The target is a CBS domain protein from Alphaproteobacteria: MIIANILRVKGSKVIDVGPEDGTVAVARTLTQNRIGAVLVRDATGEVLGIVSERDIVRATAATGDPGGLTARQLMTRVLHTVGPRTLIGEALAMMTDRRVRHLPVLEDDGSLAGMVSIGDLVKARIEEAELEASELRNYVTSAG

The starting design is a 63-residue minibinder: DELDEMREELREMSDELEESEDGDEDDEEFAEKLRRFQQALERYQELPEEMIQEYYRRYRRRQ

The binder's two helices, joined by a short loop, lie along a mostly helical site. At one end, the target's R54, R99 and R101 form a basic cluster beside the nonpolar M95, V100 and I118. From there a largely hydrophobic strip runs through V122, I126, A129, A133, L136 and V140, bordered by the charged K123, R125, E130 and E132. All structures and binding outcomes here are computed, with no affinity measurements behind them.

The first variant combines F30E and A31Q in the binder's second helix. F30 nestles among the target's R99, V100, R101 and I118, while A31 touches R99. The pair underperforms the starting design in silico, and no reliable bound structure emerges. Glutamate might seem suited to nearby arginines, but it probably cannot replace a ring that covers nonpolar surface. A31Q may also contribute.

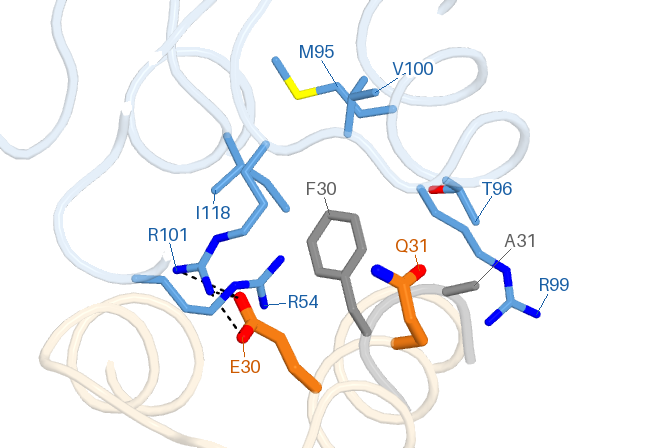
F30E and A31Q near the target's R99, V100, R101 and I118, with old side chains gray, new ones orange and target residues blue. Throughout, dashed lines are the polar contacts of just the one model drawn; the text follows the consensus of the predictions, so the two can differ.

Y55I replaces a tyrosine late in the second helix that hydrogen-bonds to the backbone of the target's A143. In silico, it underperforms the start. The binder's placement becomes uncertain, perhaps because isoleucine has neither the reach nor the hydroxyl to secure this end.

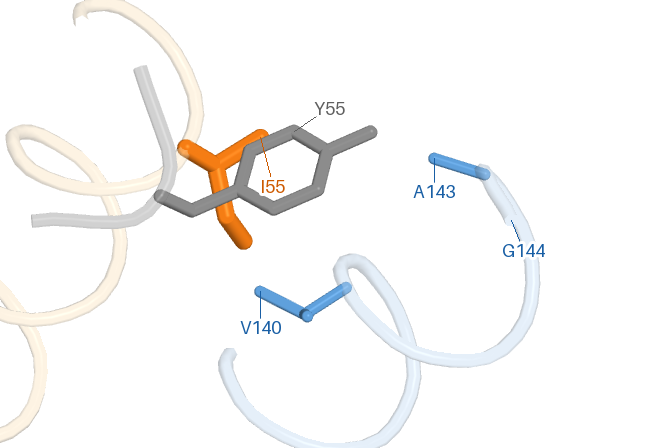
Y55I beside the target's V140, A143 and G144.

In the first helix, E18L removes a glutamate that rests against the target's G119 and forms a salt bridge with K123. This variant also underperforms in silico and yields no dependable complex. A bulky hydrophobic group may be a poor neighbor for the lysine's charge.

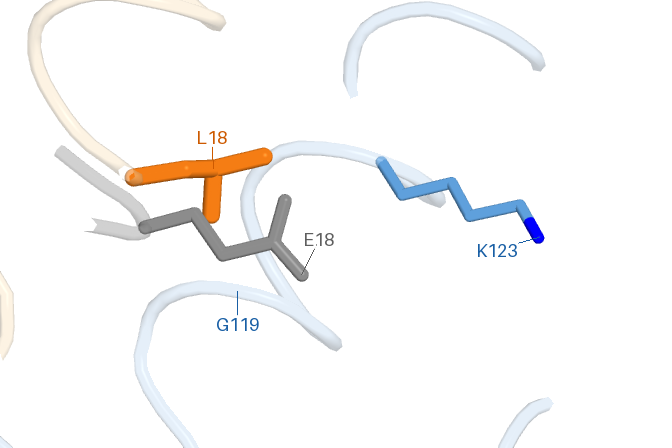
E18L next to the target's G119 and K123.

E28R and R35Y both alter charges near the target's R99, with which E28 forms a salt bridge and R35 has a like-charge encounter. Together they underperform the start in silico, leaving the binding geometry unresolved. Turning attraction into repulsion at position 28 could outweigh any relief at 35, though the effects cannot be separated.

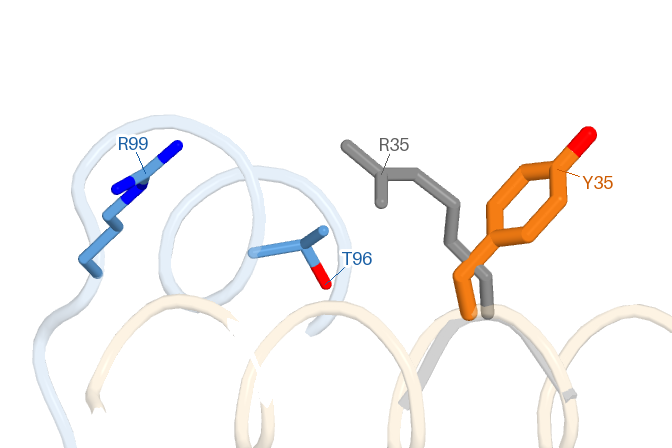
R35Y near the target's T96 and R99.

L41I changes a leucine midway along the second helix that lies against the target's R125 and A129. It outperforms the start in silico and becomes the best design so far. Isoleucine meets R125 and I126, while the binder's F37 gains contact with the target's R125 and its Q38 with L92. Branching closer to the backbone apparently seats the helix better, even though binder Y56 loses its hydrogen bond to target Y139.

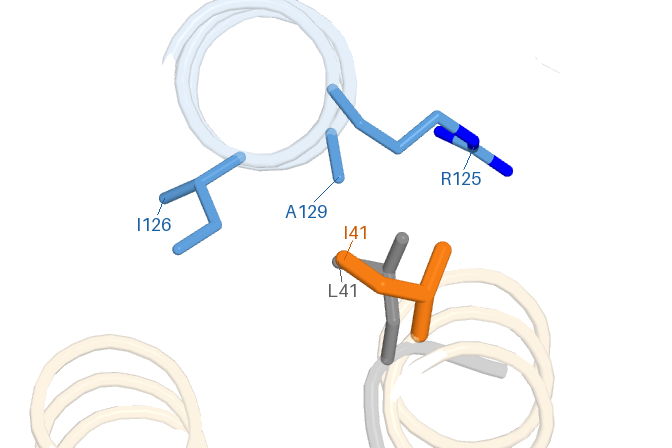
L41I among the target's R125, I126 and A129.

The next variant pairs F30N with L34F. F30 occupies the patch around the target's V100 and I118, and L34 adjoins it on M95, T96 and I118. In silico, the result underperforms the best design so far by a wide margin, and no trustworthy pose is found. Both variants that make position 30 polar have now lost ground, suggesting a need for hydrophobic cover, although a ring at 34 could also crowd the site.

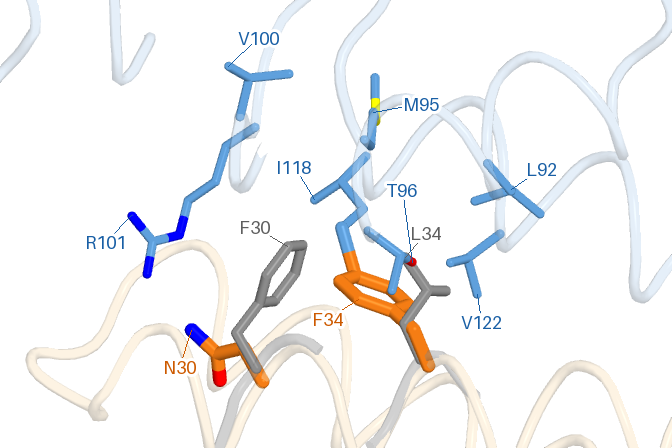
F30N and L34F by the target's M95, T96, V100, R101 and I118.

D22G and I52A shrink two distant side chains. D22, ending the first helix, sits near the like-charged E53 of the target, and I52 contacts the target's L136 and V140. The combination outperforms the L41I design in silico, so both are carried forward. G22 only grazes E53, R54 and V57, A52 skims V140, and binder E21 gains contact with target H102. Relief of repulsion is plausible, but so is an easier fit at position 52.

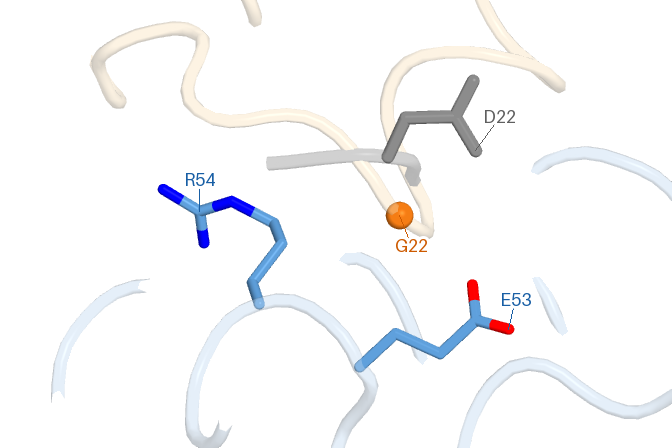
D22G beside the target's E53 and R54.

D4W and G23W introduce tryptophans. D4 hardly reaches the target's R137, while the loop residue G23 hydrogen-bonds through its backbone to the target's R54. This variant underperforms in silico. W4 finds no lasting partner, and W23 lies against R54 and V57, but the backbone bond disappears, as does binder E21's contact with target H102. The loop may need glycine's flexibility.

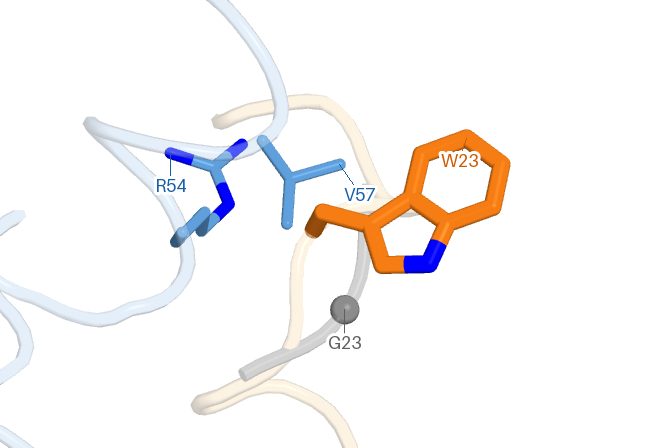
G23W near the target's R54 and V57.

R11H and L17V both fall in the first helix, where R11 forms a salt bridge with the target's E130 and L17 touches the target's V122. In silico, the pair underperforms the best design so far. H11 hydrogen-bonds to E130 and meets I126, while V17 touches I118 and V122. Those added contacts may not repay the lost charge pair, and valine also favors helices less than leucine does.

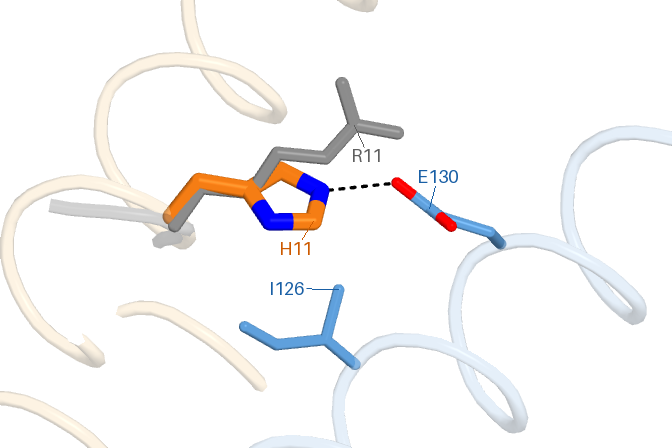
R11H with the target's I126 and E130.

I41F puts a ring in place of the isoleucine lying on the target's R125 and I126. It underperforms heavily in silico. F41 touches R125 and A129 but not I126. Binder Q38 loses its hydrogen bond to target T96, and binder Q45 loses its hold on target R125 and A129. The ring probably props the helix away from a surface that suits a compact side chain.

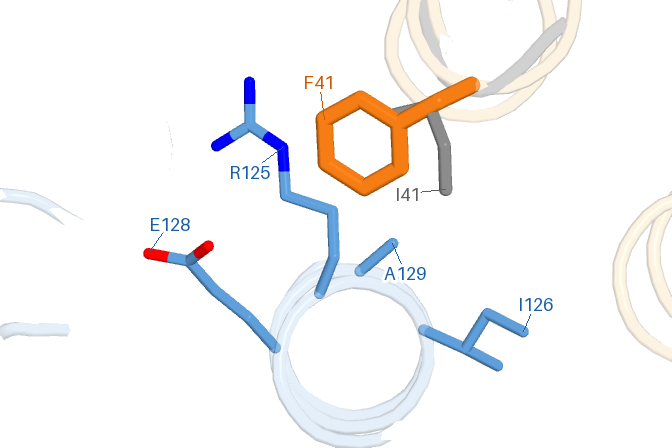
I41F against the target's R125, I126, E128 and A129.

One turn along, Q45L replaces a glutamine that hydrogen-bonds to the target's R125 and E132 and touches A129. Leucine outperforms it in silico, giving a new best design so far. L45 covers A129, E132 and A133, and the binder's I41 now reaches A129 too. Burying the small alanines is likely worth more than hydrogen bonds that water can also supply.

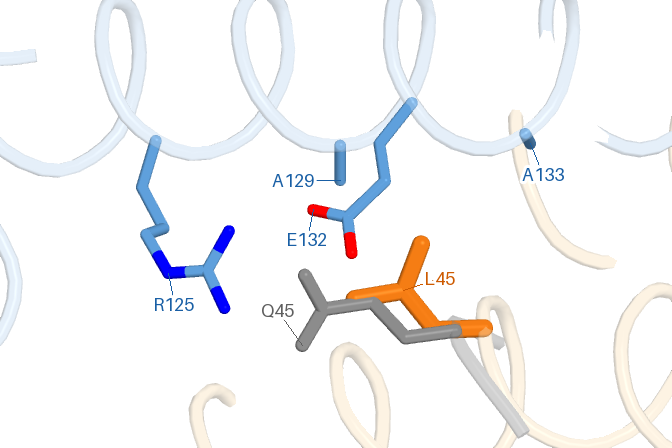
Q45L among the target's R125, A129, E132 and A133.

L34V shortens the leucine resting on the target's M95, T96 and I118. The variant roughly ties the best design so far in silico and is not kept. V34 only brushes L92, T96 and I118, but the binder's L17 picks up I118 and its Q38 picks up L92, so neighbors may compensate.

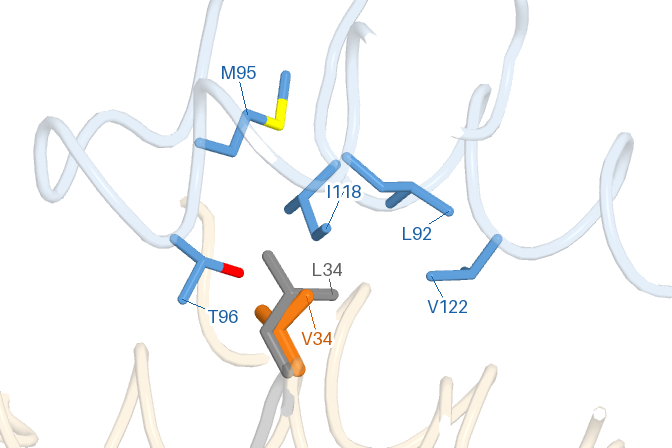
L34V near the target's L92, M95, T96, I118 and V122.

E18A comes with G22D, which restores the original aspartate. E18 touches the target's G119 and pairs with K123, whereas G22 has only glancing contact around the target's E53. Performance in silico is about unchanged, and neither substitution is retained. A18 scarcely meets G119, and D22 again sits near E53. Unless the effects cancel, neither the salt bridge nor the repulsion matters much, which suggests that E18L suffered from leucine itself.

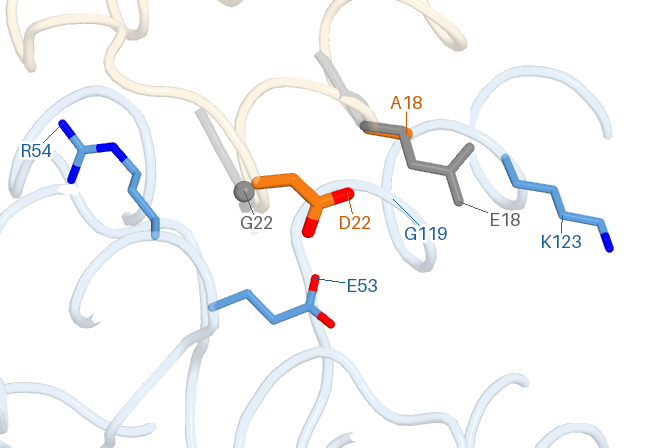
E18A and G22D with the target's E53, R54, G119 and K123.

E18S removes the same salt bridge to the target's K123, while E49R replaces a glutamate close to the target's like-charged E132. This variant outperforms the Q45L design in silico, and both substitutions stay. S18 lightly touches G119, V122 and K123. R49 forms a salt bridge with E132 and contacts L136, although it also approaches the positive R125. Elsewhere, binder E42 pairs with target R125 and binder Y55 meets target Y139, while binder D1 loses a salt bridge to target R137. The charge reversal is an appealing explanation, but serine may share the credit.

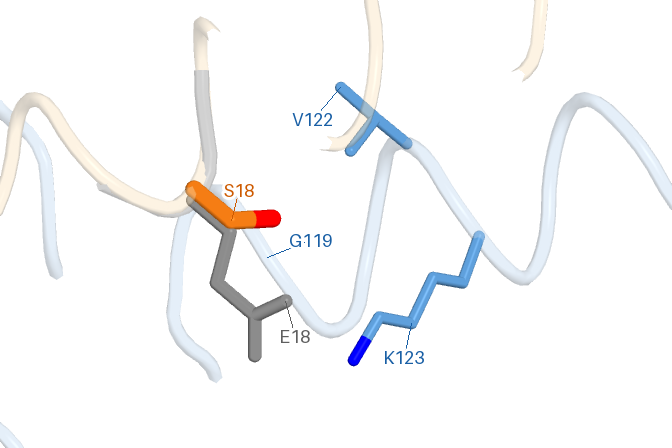
E18S by the target's G119, V122 and K123.

D26Y alters a loop aspartate that lies just within reach of the target's R54 and R101. In silico, it underperforms the best design so far. Tyrosine engages those arginines no more closely, and binder E21 loses contact with target H102. Negative charge may help near the basic cluster even without a direct salt bridge.

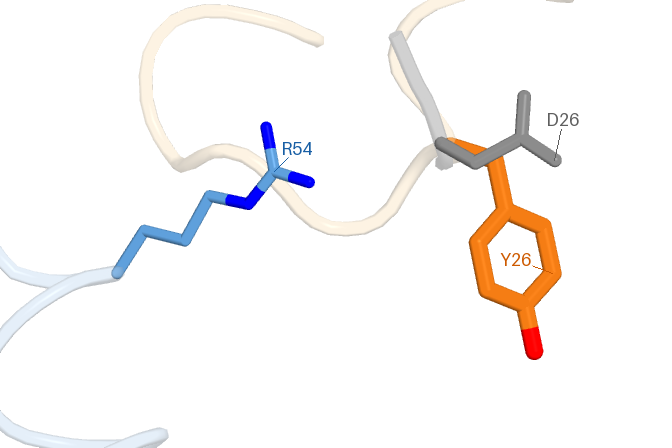
D26Y near the target's R54.

Q38E adds a charge to a residue that now only skirts the target's G89, L92 and A93. The variant performs about equally in silico and is set aside. E38 forms a salt bridge with the target's R125, and binder R49 no longer sits near that arginine. The contacts do not explain why this brings no gain.

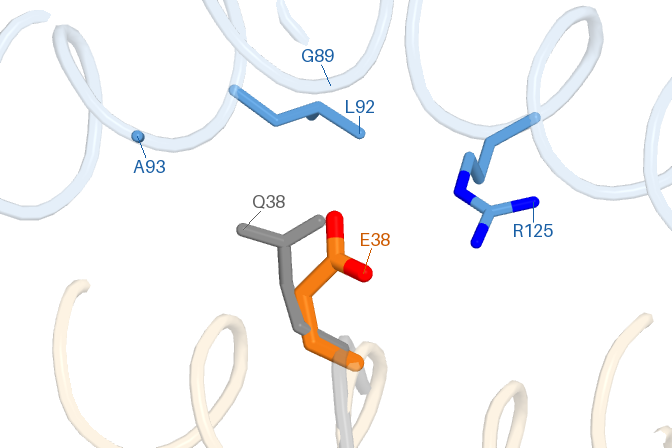
Q38E with the target's G89, L92, A93 and R125.

S14A and Y44W change one residue in each helix. S14 touches the target's V122, and Y44 spans the target's A129, E130 and A133. Together they underperform in silico. Both new residues keep the same partners, but binder L10 loses contact with target I126. The larger ring may nudge the first helix aside, though neither substitution is tested alone.

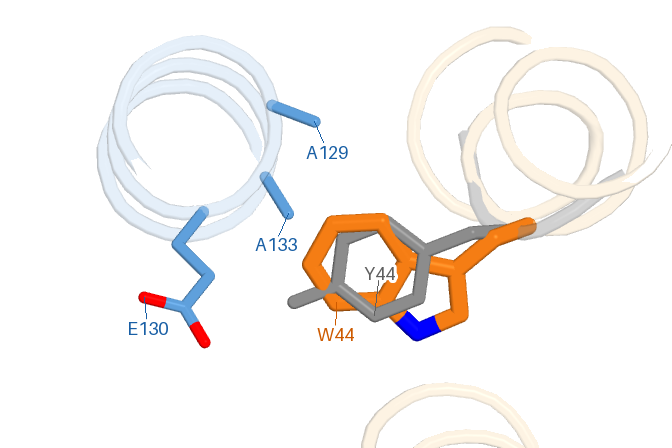
Y44W over the target's A129, E130 and A133.

L34V is tried again in the updated design, where the leucine contacts the target's L92, M95, T96 and I118. Once more it comes out about level in silico, and leucine stays. Valine keeps only L92, while binder E21 leaves target H102 and binder R49 moves away from target R125. Position 34 seems to tolerate a smaller hydrophobic residue.

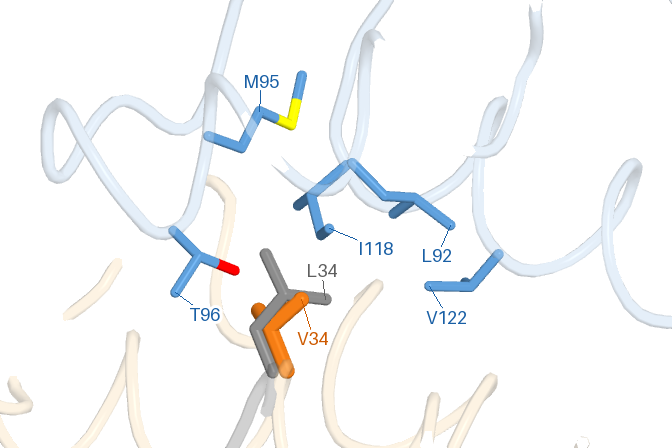
L34V beside the target's L92, M95, T96, I118 and V122.

The best design overall carries E18S, D22G, L41I, Q45L, E49R and I52A. It far outperforms the start in silico, and its interface is predicted with confidence: DELDEMREELREMSDELSESEGGDEDDEEFAEKLRRFQQAIERYLELPREMAQEYYRRYRRRQ

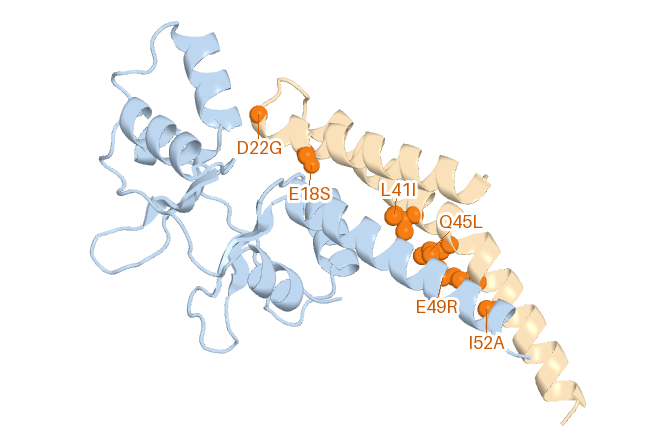
The final complex, with the target pale blue, the binder pale orange and side chains that differ from the start as orange spheres.

For this target, the predictions favor a hydrophobic binder face with closely matched side-chain sizes. F30 covers the patch at the target's V100 and I118, with leucine or valine at binder position 34. The binder's F37, I41, Y44 and L45 follow the target's strip from V122 to A133, and the clearest single gains come from isoleucine at 41 and leucine at 45. Alanine suffices at 52, while tyrosine is preferred to isoleucine at 55.

Around this core, the favored binder has complementary charges: R7 and R11 for the target's E130, R49 for its E132, E42 for its R125, and an acidic region around D26 and D27 for its arginine cluster. Small residues suit position 18, and glycine appears to suit 23. The predictions argue most directly against phenylalanine at 41, leucine at 18 and tyrosine at 26. With less certainty, because these came in paired substitutions, they also discourage polar residues at 30, positive charge at 28 and tryptophan at 23 or 44.